Designing a minibinder against a YwqK family antitoxin

The chemical problem here is to cover a surface that mixes lysines and a glutamate with exposed aromatic rings. Charged groups give up water reluctantly unless they find a partner, whereas rings favor close packing, and a small helical binder must accommodate both. The target is a YwqK family toxin-antitoxin system antitoxin from Verrucomicrobiales.

Target sequence: MKSNLHLLIALIFLIGCEKNQPAKLSLPLGSVHYNTLSLRSDKLWYKKDSNEPFSGDFFEMSGNAKWSEGTVDNGKMTKWVKYHLNGNRKSKQVWKNGNLAGVQTKWHSNGKKFIELNYKDGEELSASYWNKKGKTVNDIEDARK

Starting binder, 63 residues: MPGLSDEEQNEAEDREAFDARVAIILGAAKSDPEFALRQAKELLEDAPEEQTSEVAKRILESL

Folding the sequences together gives this model.
């Protein structure tokens, strides 16, 4: 009980002193909440009240914390960024023409890179891994350390 | 830090983050079950392969 209380107090101080505050981000005009969108059987994203594939930005909140945000073009996801509970980026996926393309990134909760995958035309070309201290390692098991 | 090695502190932080994610899933299960299901699937995808049965067990215990 006492050790959990000390950890909770430390987390409260860290949250209160956090200089990066994603909750201060303004939402762009035309950005919609994820729950207003649905992925339909044609594999395209739509606003639930529309028969046209969606184009624009979206966000997802849980309470006062941002969970994710992204961009859709003619019903096809082009970018999806997800966040750790502490507000640091967790993952970023990028697509071109419905296929994974370019750099897919995952981060540790401390903000350092965890995994980086390079894609071209939906094919993974290479992978890089880093542990929580920011050192390059050879596989995902070592990267989790 | 409180006398923990780097490895012990990493493990404690990982368990705390896991427990917090489970609590969010359980707290959302009635009010936003689609969100809760998505978060449960992501939690399973994030888990190391050797921890998959423990993750499944914790989700089942919360139902």
């Amino acid at each position: 009980m006492k050790s959990n209380l000390h950890l909770l107090i430390a987390l409260i101080f860290l949250i209160g002193c956090e200089k990066n505050q994603p909750a201060k981000l303004s939402l762009p005009l035309g950005s919609v909440h994820y729950n207003t969108l649905s992925l339909r059987s044609d594999k395209l994203w739509y606003k639930k009240d529309s028969n046209e594939p969606f184009s624009g930005d979206f966000f997802e909140m849980s309470g006062n914390a941002k969970w994710s945000e992204g961009t859709v073009d003619n019903g096809k996801m082009t970018k999806w960024v997800k966040y750790h509970l502490n507000g640091n980026r967790k993952s970023k996926q990028v697509w071109k023409n419905g296929n994974l393309a370019g750099v897919q990134t995952k981060w540790h909760s401390n903000g350092k890179k965890f995994i980086e995958l390079n894609y071209k035309d939906g094919e993974e070309l290479s992978a890089s891994y880093w542990n929580k201290k920011g050192k390059t390692v050879n596989d995902i098991e070592d990267a989790r350390k | 830090m409180p006398g923990l090695s780097d490895e012990e502190q990493n493990e404690a932080e990982d368990r705390e983050a896991f427990d917090a994610r489970v609590a969010i899933i359980l707290g959302a299960a009635k009010s936003d079950p689609e969100f809760a299901l998505r978060q449960a699937k992501e939690l399973l995808e994030d888990a190391p392969e050797e921890q998959t049965s423990e993750v499944a067990k914790r989700i089942l215990e919360s139902l």

Every structure and binding change here comes from a model's prediction, and none is measured. Each candidate carries one or more swaps and is compared with the parent, the best design up to that point.

1. If N10E, E16I and D32R are engineered into the starting binder, the target is predicted to find it a looser partner. In the parent, Asn10 rests against the target's Lys132, Asp32 hydrogen-bonds to the target's Asn35, and Glu16 has no lasting contact. The candidate cannot be placed reliably. Reversing the charge at 32 could disrupt that hydrogen bond, but the three swaps cannot be separated.

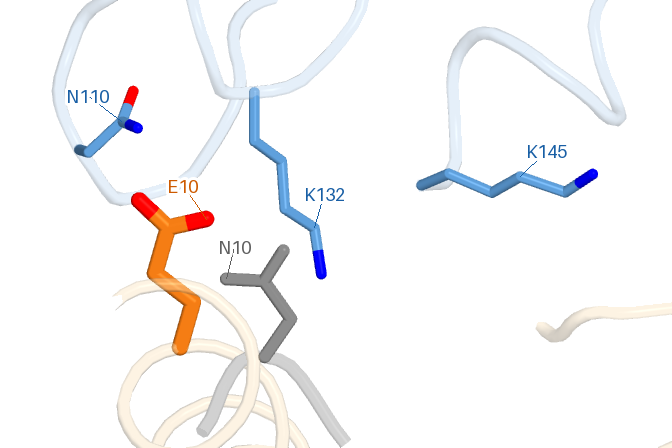
N10E near the target's Asn110, Lys132 and Lys145, with the old side chain gray, the new one orange and target residues blue. Throughout, dashed lines are the polar contacts of just the one model drawn; only those that persist from model to model count as bonds in the text.

2. Now, when it comes to R21V and I24M, both in helix 1, predicted binding gets better. Arg21 lies against the target's Leu85 but brings its positive charge near the target's Lys90; valine keeps the leucine contact without the charge. Ile24 touches the target's Trp67 and Leu85, and methionine only Trp67. The binder shifts, and its Asp46 gains a salt bridge to the target's Lys106. Relief of repulsion is a plausible reason, though neither swap is tested alone. Both are carried forward.

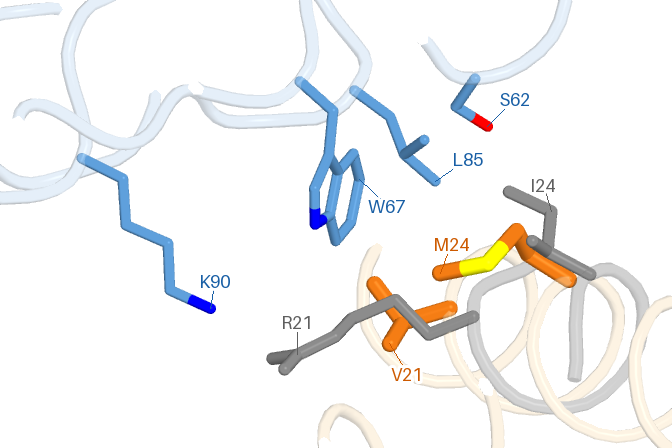
I24M and R21V with the target's Ser62, Trp67, Leu85 and Lys90.

3. Computed for Q39N: tighter binding to the target. Glutamine and asparagine at this helix 2 position both lie against the target's Trp67 and hydrogen-bond to it, so the contacts do not explain the gain. Perhaps the shorter amide makes the same interaction with less flexibility to lose. Asn39 joins the parent.

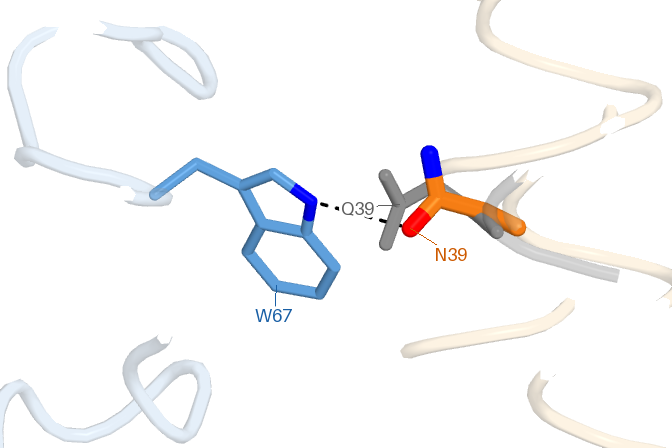
Q39N beside the target's Trp67, with the old binder laid onto the new pose.

4. With V21K, A47S and E49Y engineered in, the target is expected to find a looser partner. Lys21 trades valine's contact with the target's Leu85 for Trp67 and puts positive charge back near the target's Lys90. In the binder's loop, Ser47 loses alanine's glancing touch on the target's Arg144, and position 49 stays out of contact. The binder's Glu42 gains a salt bridge to Lys90, while its Asp46 loses the one to Lys106. Renewed repulsion would fit the arginine comparison, though the loop swaps may contribute.

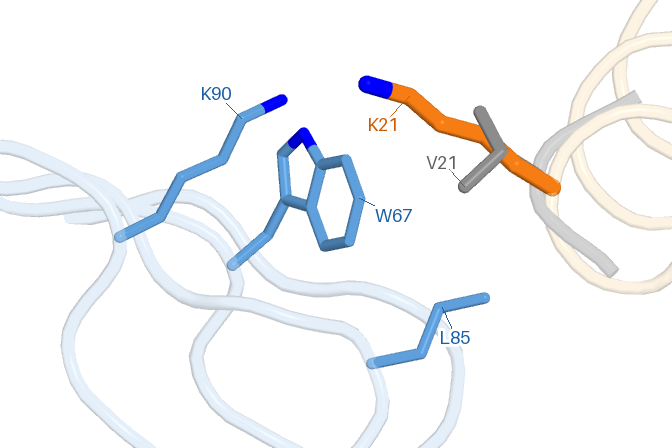
V21K with the target's Trp67, Leu85 and Lys90.

5. As for E42M, modelled binding gets worse. Glu42, in helix 2, forms a salt bridge with the target's Lys82; methionine can only lie against that lysine. The binder moves, and its Arg38 picks up a hydrogen bond to the target's Tyr34. I infer that methionine does not repay the lost charge pair in this setting, which need not hold for every neutral side chain.

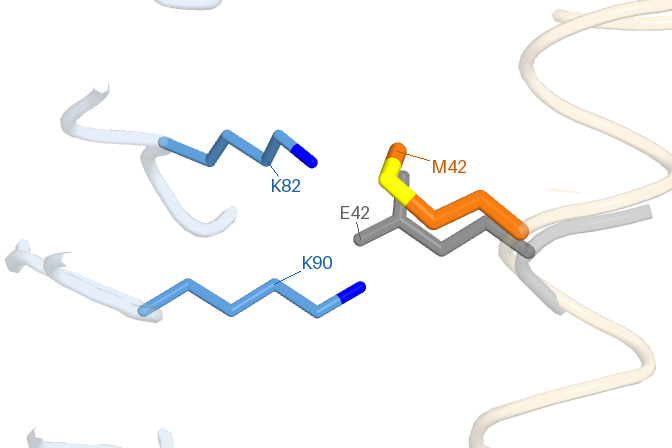
E42M beside the target's Lys82 and Lys90.

6. Computed for D32A, R38H and A47I: much weaker binding, with no dependable placement of the binder. The parent's Asp32 hydrogen-bonds to the target's Asn35, its Arg38 lies against the target's Tyr34 while pairing with Glu60, and its Ala47 just grazes Arg144. Alanine has no side-chain hydrogen bond to offer, and histidine is shorter than arginine and mostly neutral. Either change could account for the loss.

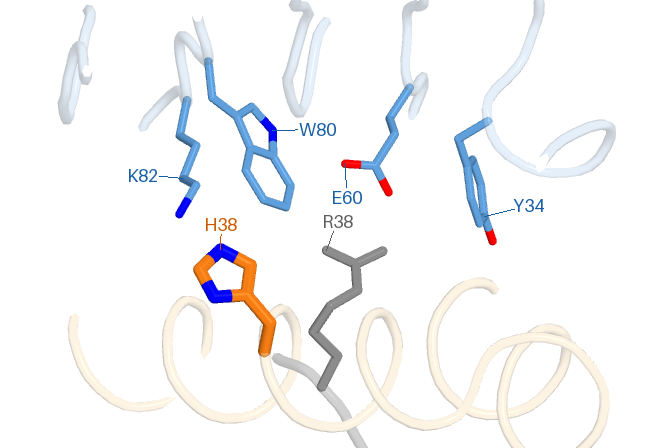
R38H with the target's Tyr34, Glu60, Trp80 and Lys82.

7. If F35Y is built into the binder, the target is predicted to find it a far looser partner. Phe35, in helix 2, sits against the target's Glu60 and Trp67, and with tyrosine there the model finds no trustworthy pose. Only a hydroxyl has been added. The likely reading is that this spot closely fits a plain nonpolar ring, with little room or hydrogen-bonding support for more.

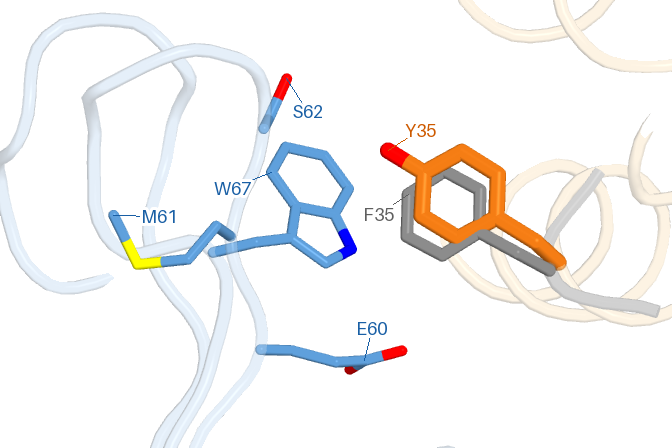
F35Y laid onto the earlier design's pose, with the target's Glu60, Met61, Ser62 and Trp67.

8. When it comes to N39K and E49P, predicted binding gets much worse. Lys39 stays against the target's Trp67 but exchanges asparagine's hydrogen bond for a salt bridge to the target's Glu60. Position 49 makes no lasting contact either way. The pose shifts: the binder's Phe35 reaches the target's Ser62, while its Asp32 lets go of Asn35 and its Asp46 of Lys106. Lysine may displace its neighbors, or proline may reshape the loop; in either case, a new salt bridge guarantees nothing.

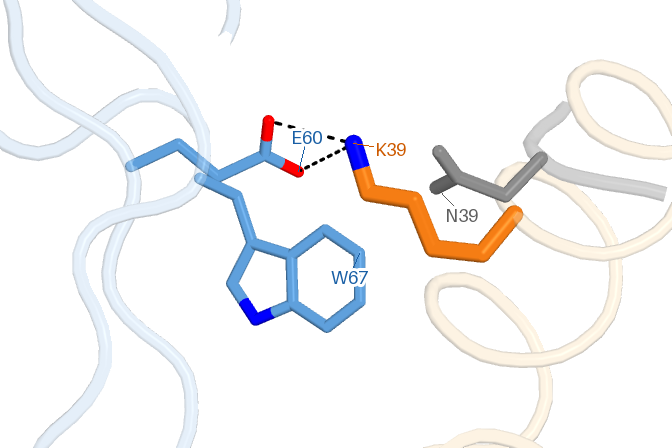
N39K with the target's Glu60 and Trp67.

9. Computed for L37Q and T52Y: tighter binding. Neither position, in helices 2 and 3 respectively, holds a contact with the target before or after. Elsewhere, the binder's Glu34 gains a hydrogen bond to the target's Tyr34, and its Asp46 loses a backbone hydrogen bond to the target's Arg144. That exchange hardly explains the gain, which may arise indirectly through the binder's fold. Both swaps enter the parent.

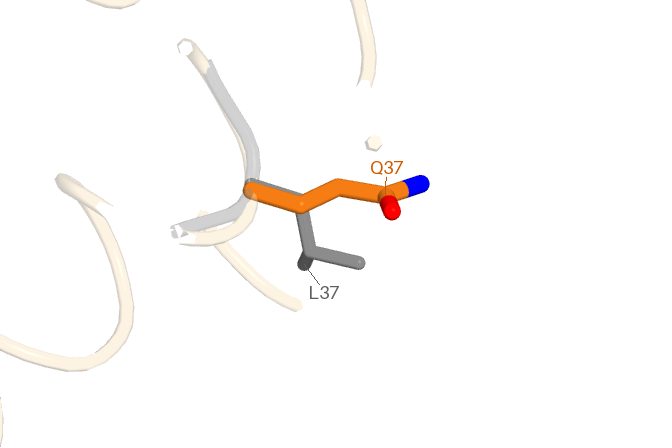
L37Q, with no target residue close enough to be drawn.

10. If A17E, A47F and A56V are introduced, the target is expected to find the binder a tighter partner. Ala17 in helix 1 makes no lasting contact, whereas the longer glutamate hydrogen-bonds to the target's His84. Phe47 gives up the faint contact with the target's Arg144, and position 56 in helix 3 stays clear. The binder's Glu34 loses its bond to the target's Tyr34, and its Asp46 the bridge to Lys106. Glu17 offers the most visible explanation but is not isolated. All three are kept.

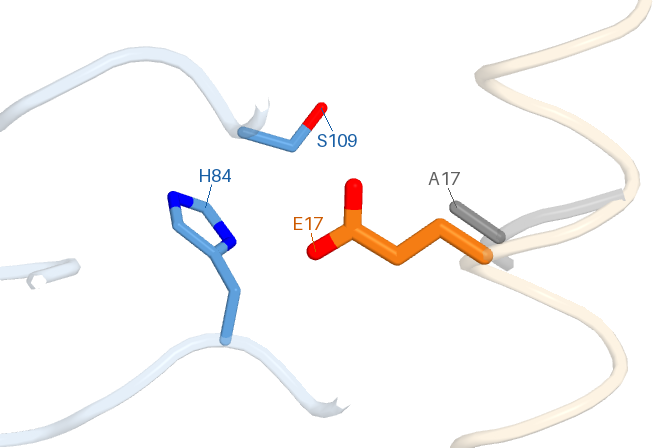
A17E with the target's His84 and Ser109.

11. Now, for A20V and E34Y, modelled binding gets much worse. Val20 turns alanine's light touch on the target's Leu85 into real packing, while tyrosine at binder position 34 loses glutamate's marginal contact with the target's Tyr34. The binder shifts. Its Asp46 regains the target's Lys106, but its Asp6 no longer lies against Lys133, its Asp32 leaves Asn35, and its Arg38 comes off Tyr34 and sits near the like-charged Lys82. Added bulk at either position may push the binder away from these contacts.

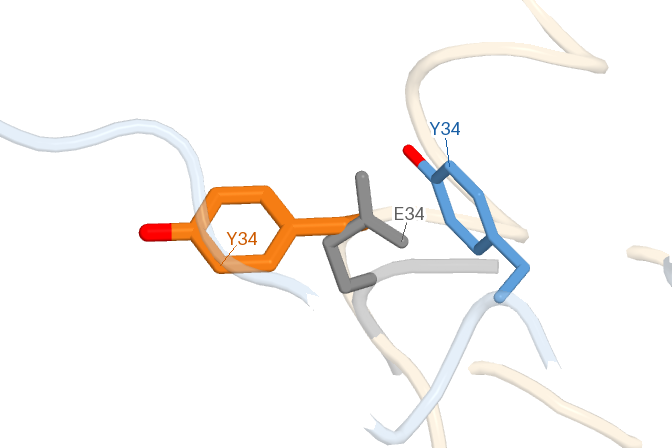
The binder's E34Y swap near the target's Tyr34.

12. Computed for M24K and N39G: weaker binding. Lys24 touches the target's Leu85 instead of Trp67, and glycine gives up both the packing and the hydrogen bond that Asn39 makes with that tryptophan. Both swaps therefore withdraw from the same ring, a reasonable explanation for the loss. Glycine may also loosen helix 2.

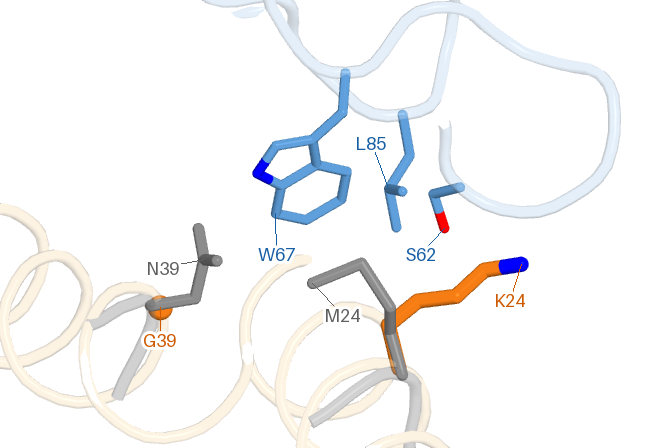
M24K and N39G with the target's Ser62, Trp67 and Leu85.

13. Should E34D, F35S and D46N be engineered in, the prediction is a far looser partner, with no reliable pose. In the parent, Glu34 only skims the target's Tyr34, Phe35 lies against its Glu60 and Trp67, and Asp46 pairs with its Lys90. Serine removes the ring and asparagine the charge. Given the F35Y result, I suspect position 35 most, though this combination cannot establish that.

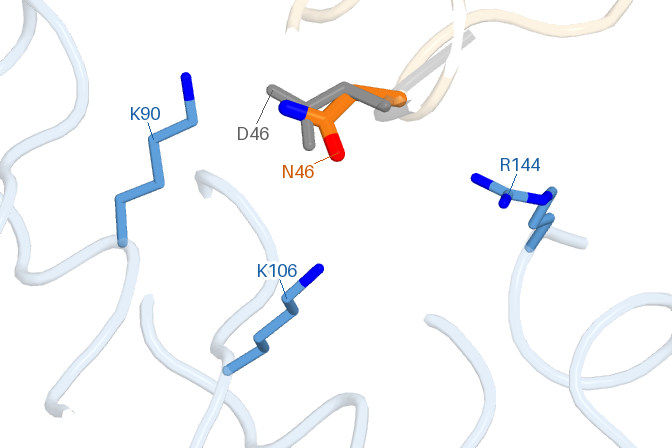
D46N with the target's Lys90, Lys106 and Arg144.

14. When it comes to N39Y and E42G, predicted binding gets much worse. Tyr39 lies against the target's Trp67 and Glu60, moving the hydrogen bond from the former to the latter. Gly42 abandons glutamate's packing against the target's Lys82 and its salt bridges, which in this parent reach both Lys82 and Lys90. The binder's Val21 and Phe35 gain contacts with the target's Trp67 and Ser62, respectively. These apparently cannot offset an emptied position 42, a bulkier position 39, or both.

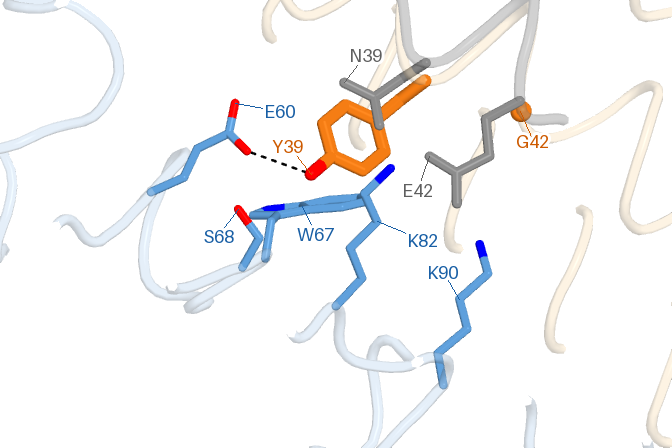
N39Y and E42G with the target's Glu60, Trp67, Ser68, Lys82 and Lys90.

15. Computed for E17H, D32E and E34D: much weaker binding. His17 leaves the target's His84 to touch and hydrogen-bond with its Ser109. Glu32 merely brushes the target's Asn35, where aspartate makes a hydrogen bond, and Asp34 falls short of the target's Tyr34. The binder's Glu45 gains a backbone hydrogen bond to the target's Arg144, while its Glu42 stops packing against Lys82. Positions 32 and 34 keep their charge, so side-chain length may matter there, though His17 could share the blame.

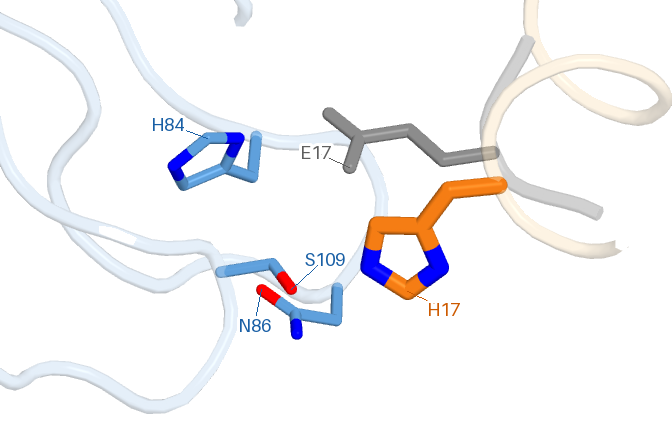
E17H with the target's His84, Asn86 and Ser109.

16. If D32F, E34I and R38L go into the binder, the target is predicted to find it a far looser partner, and no pose is convincing. Three charged residues become hydrophobic. The new side chains cannot reproduce Asp32's hydrogen bond to the target's Asn35 or Arg38's salt bridge to the target's Glu60; Glu34 has only a faint contact to lose. This patch seems to need polar partners.

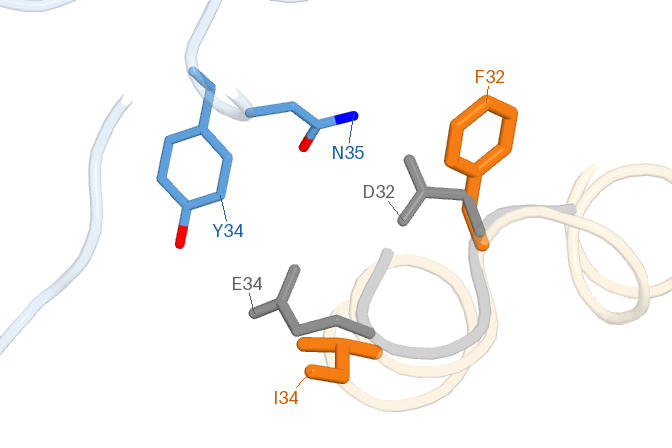
D32F and E34I laid onto the earlier design's pose, with the target's Tyr34 and Asn35.

17. Turning to R38G, expected binding gets much worse. Glycine loses both the packing against the target's Tyr34 and the salt bridge to its Glu60. The binder's Asp32 also releases the target's Asn35, and its Glu42 no longer lies against Lys82. This single swap suggests that arginine's reach and charge steady the surrounding interface, consistent with the histidine and leucine candidates, although glycine's poor helix propensity may add to the cost.

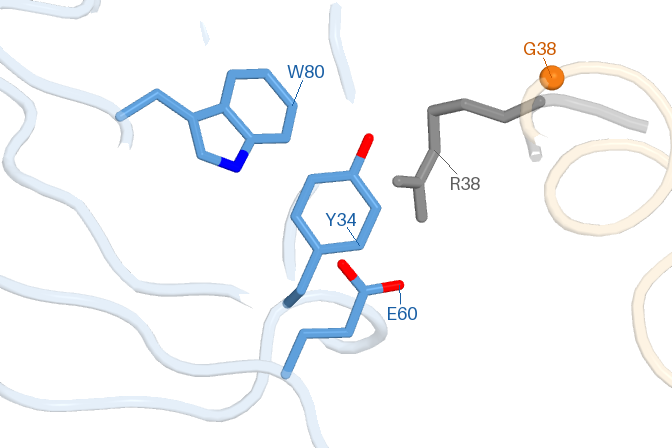
R38G with the target's Tyr34, Glu60 and Trp80.

18. Computed for M24V, E42Y and D46E: essentially unaltered binding. Val24 keeps the target's Trp67 and adds Leu85, which the binder's Val21 relinquishes. Tyr42 lies against the target's Lys82 without glutamate's salt bridges, while Glu46 keeps the bridge to the target's Lys90 and now packs against it too. The binder's Asn10 gains a backbone hydrogen bond to the target's Lys132. Gains and losses may cancel, so an acid at 42 is dispensable in at least this combination. The parent stays.

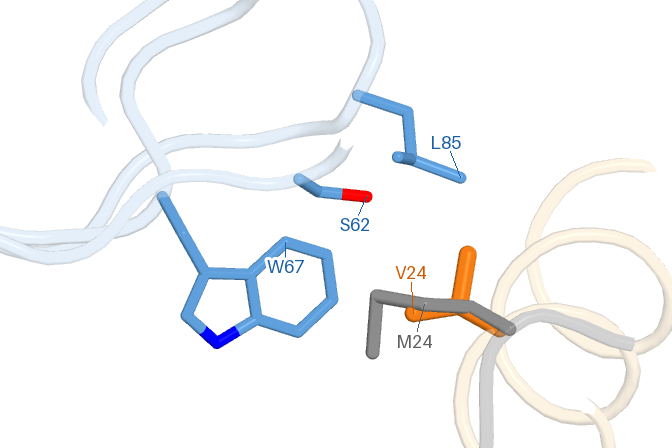
M24V with the target's Ser62, Trp67 and Leu85.

The best design is candidate 10, carrying A17E, R21V, I24M, L37Q, Q39N, A47F, T52Y and A56V. It is predicted to bind far better than the starting design, with a confidently modelled interface.

Final binder: MPGLSDEEQNEAEDREEFDAVVAMILGAAKSDPEFAQRNAKELLEDFPEEQYSEVVKRILESL

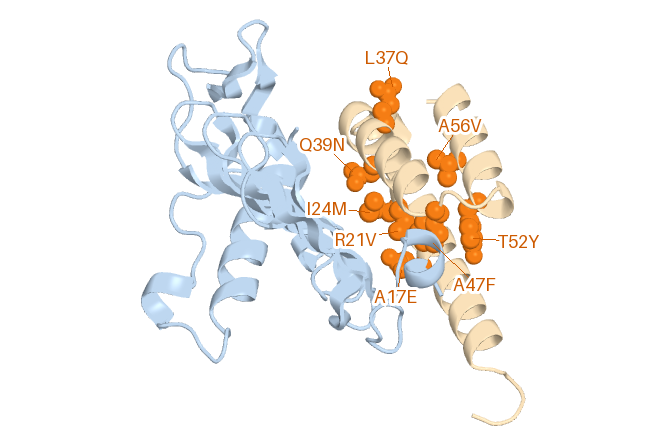
The final complex, with the target pale blue, the binder pale orange and side chains that differ from the start shown as orange spheres.

The predictions favor an interface carried by the binder's helix 2, where single swaps give the clearest evidence: phenylalanine at 35 against the target's Glu60 and Trp67, arginine at 38 spanning Tyr34 and Glu60, and a short amide at 39 bonded to Trp67. They favor acids at 42 and 46 facing the target's Lys82 and Lys90, although Tyr42 is tolerated alongside Val24 and Glu46.

Combined swaps give softer support for aspartate at 32 facing the target's Asn35, glutamate at 17 reaching His84, and nonpolar side chains at 21 and 24 covering Leu85 and Trp67. The binder's Asp6, Asp14 and Pro48 meet the target's Lys133, Lys132 and Arg144, respectively, but are never varied. The predictions argue against positive charge at 21, even an added hydroxyl at 35, shorter or uncharged residues at 38, and new contacts won at the expense of established ones.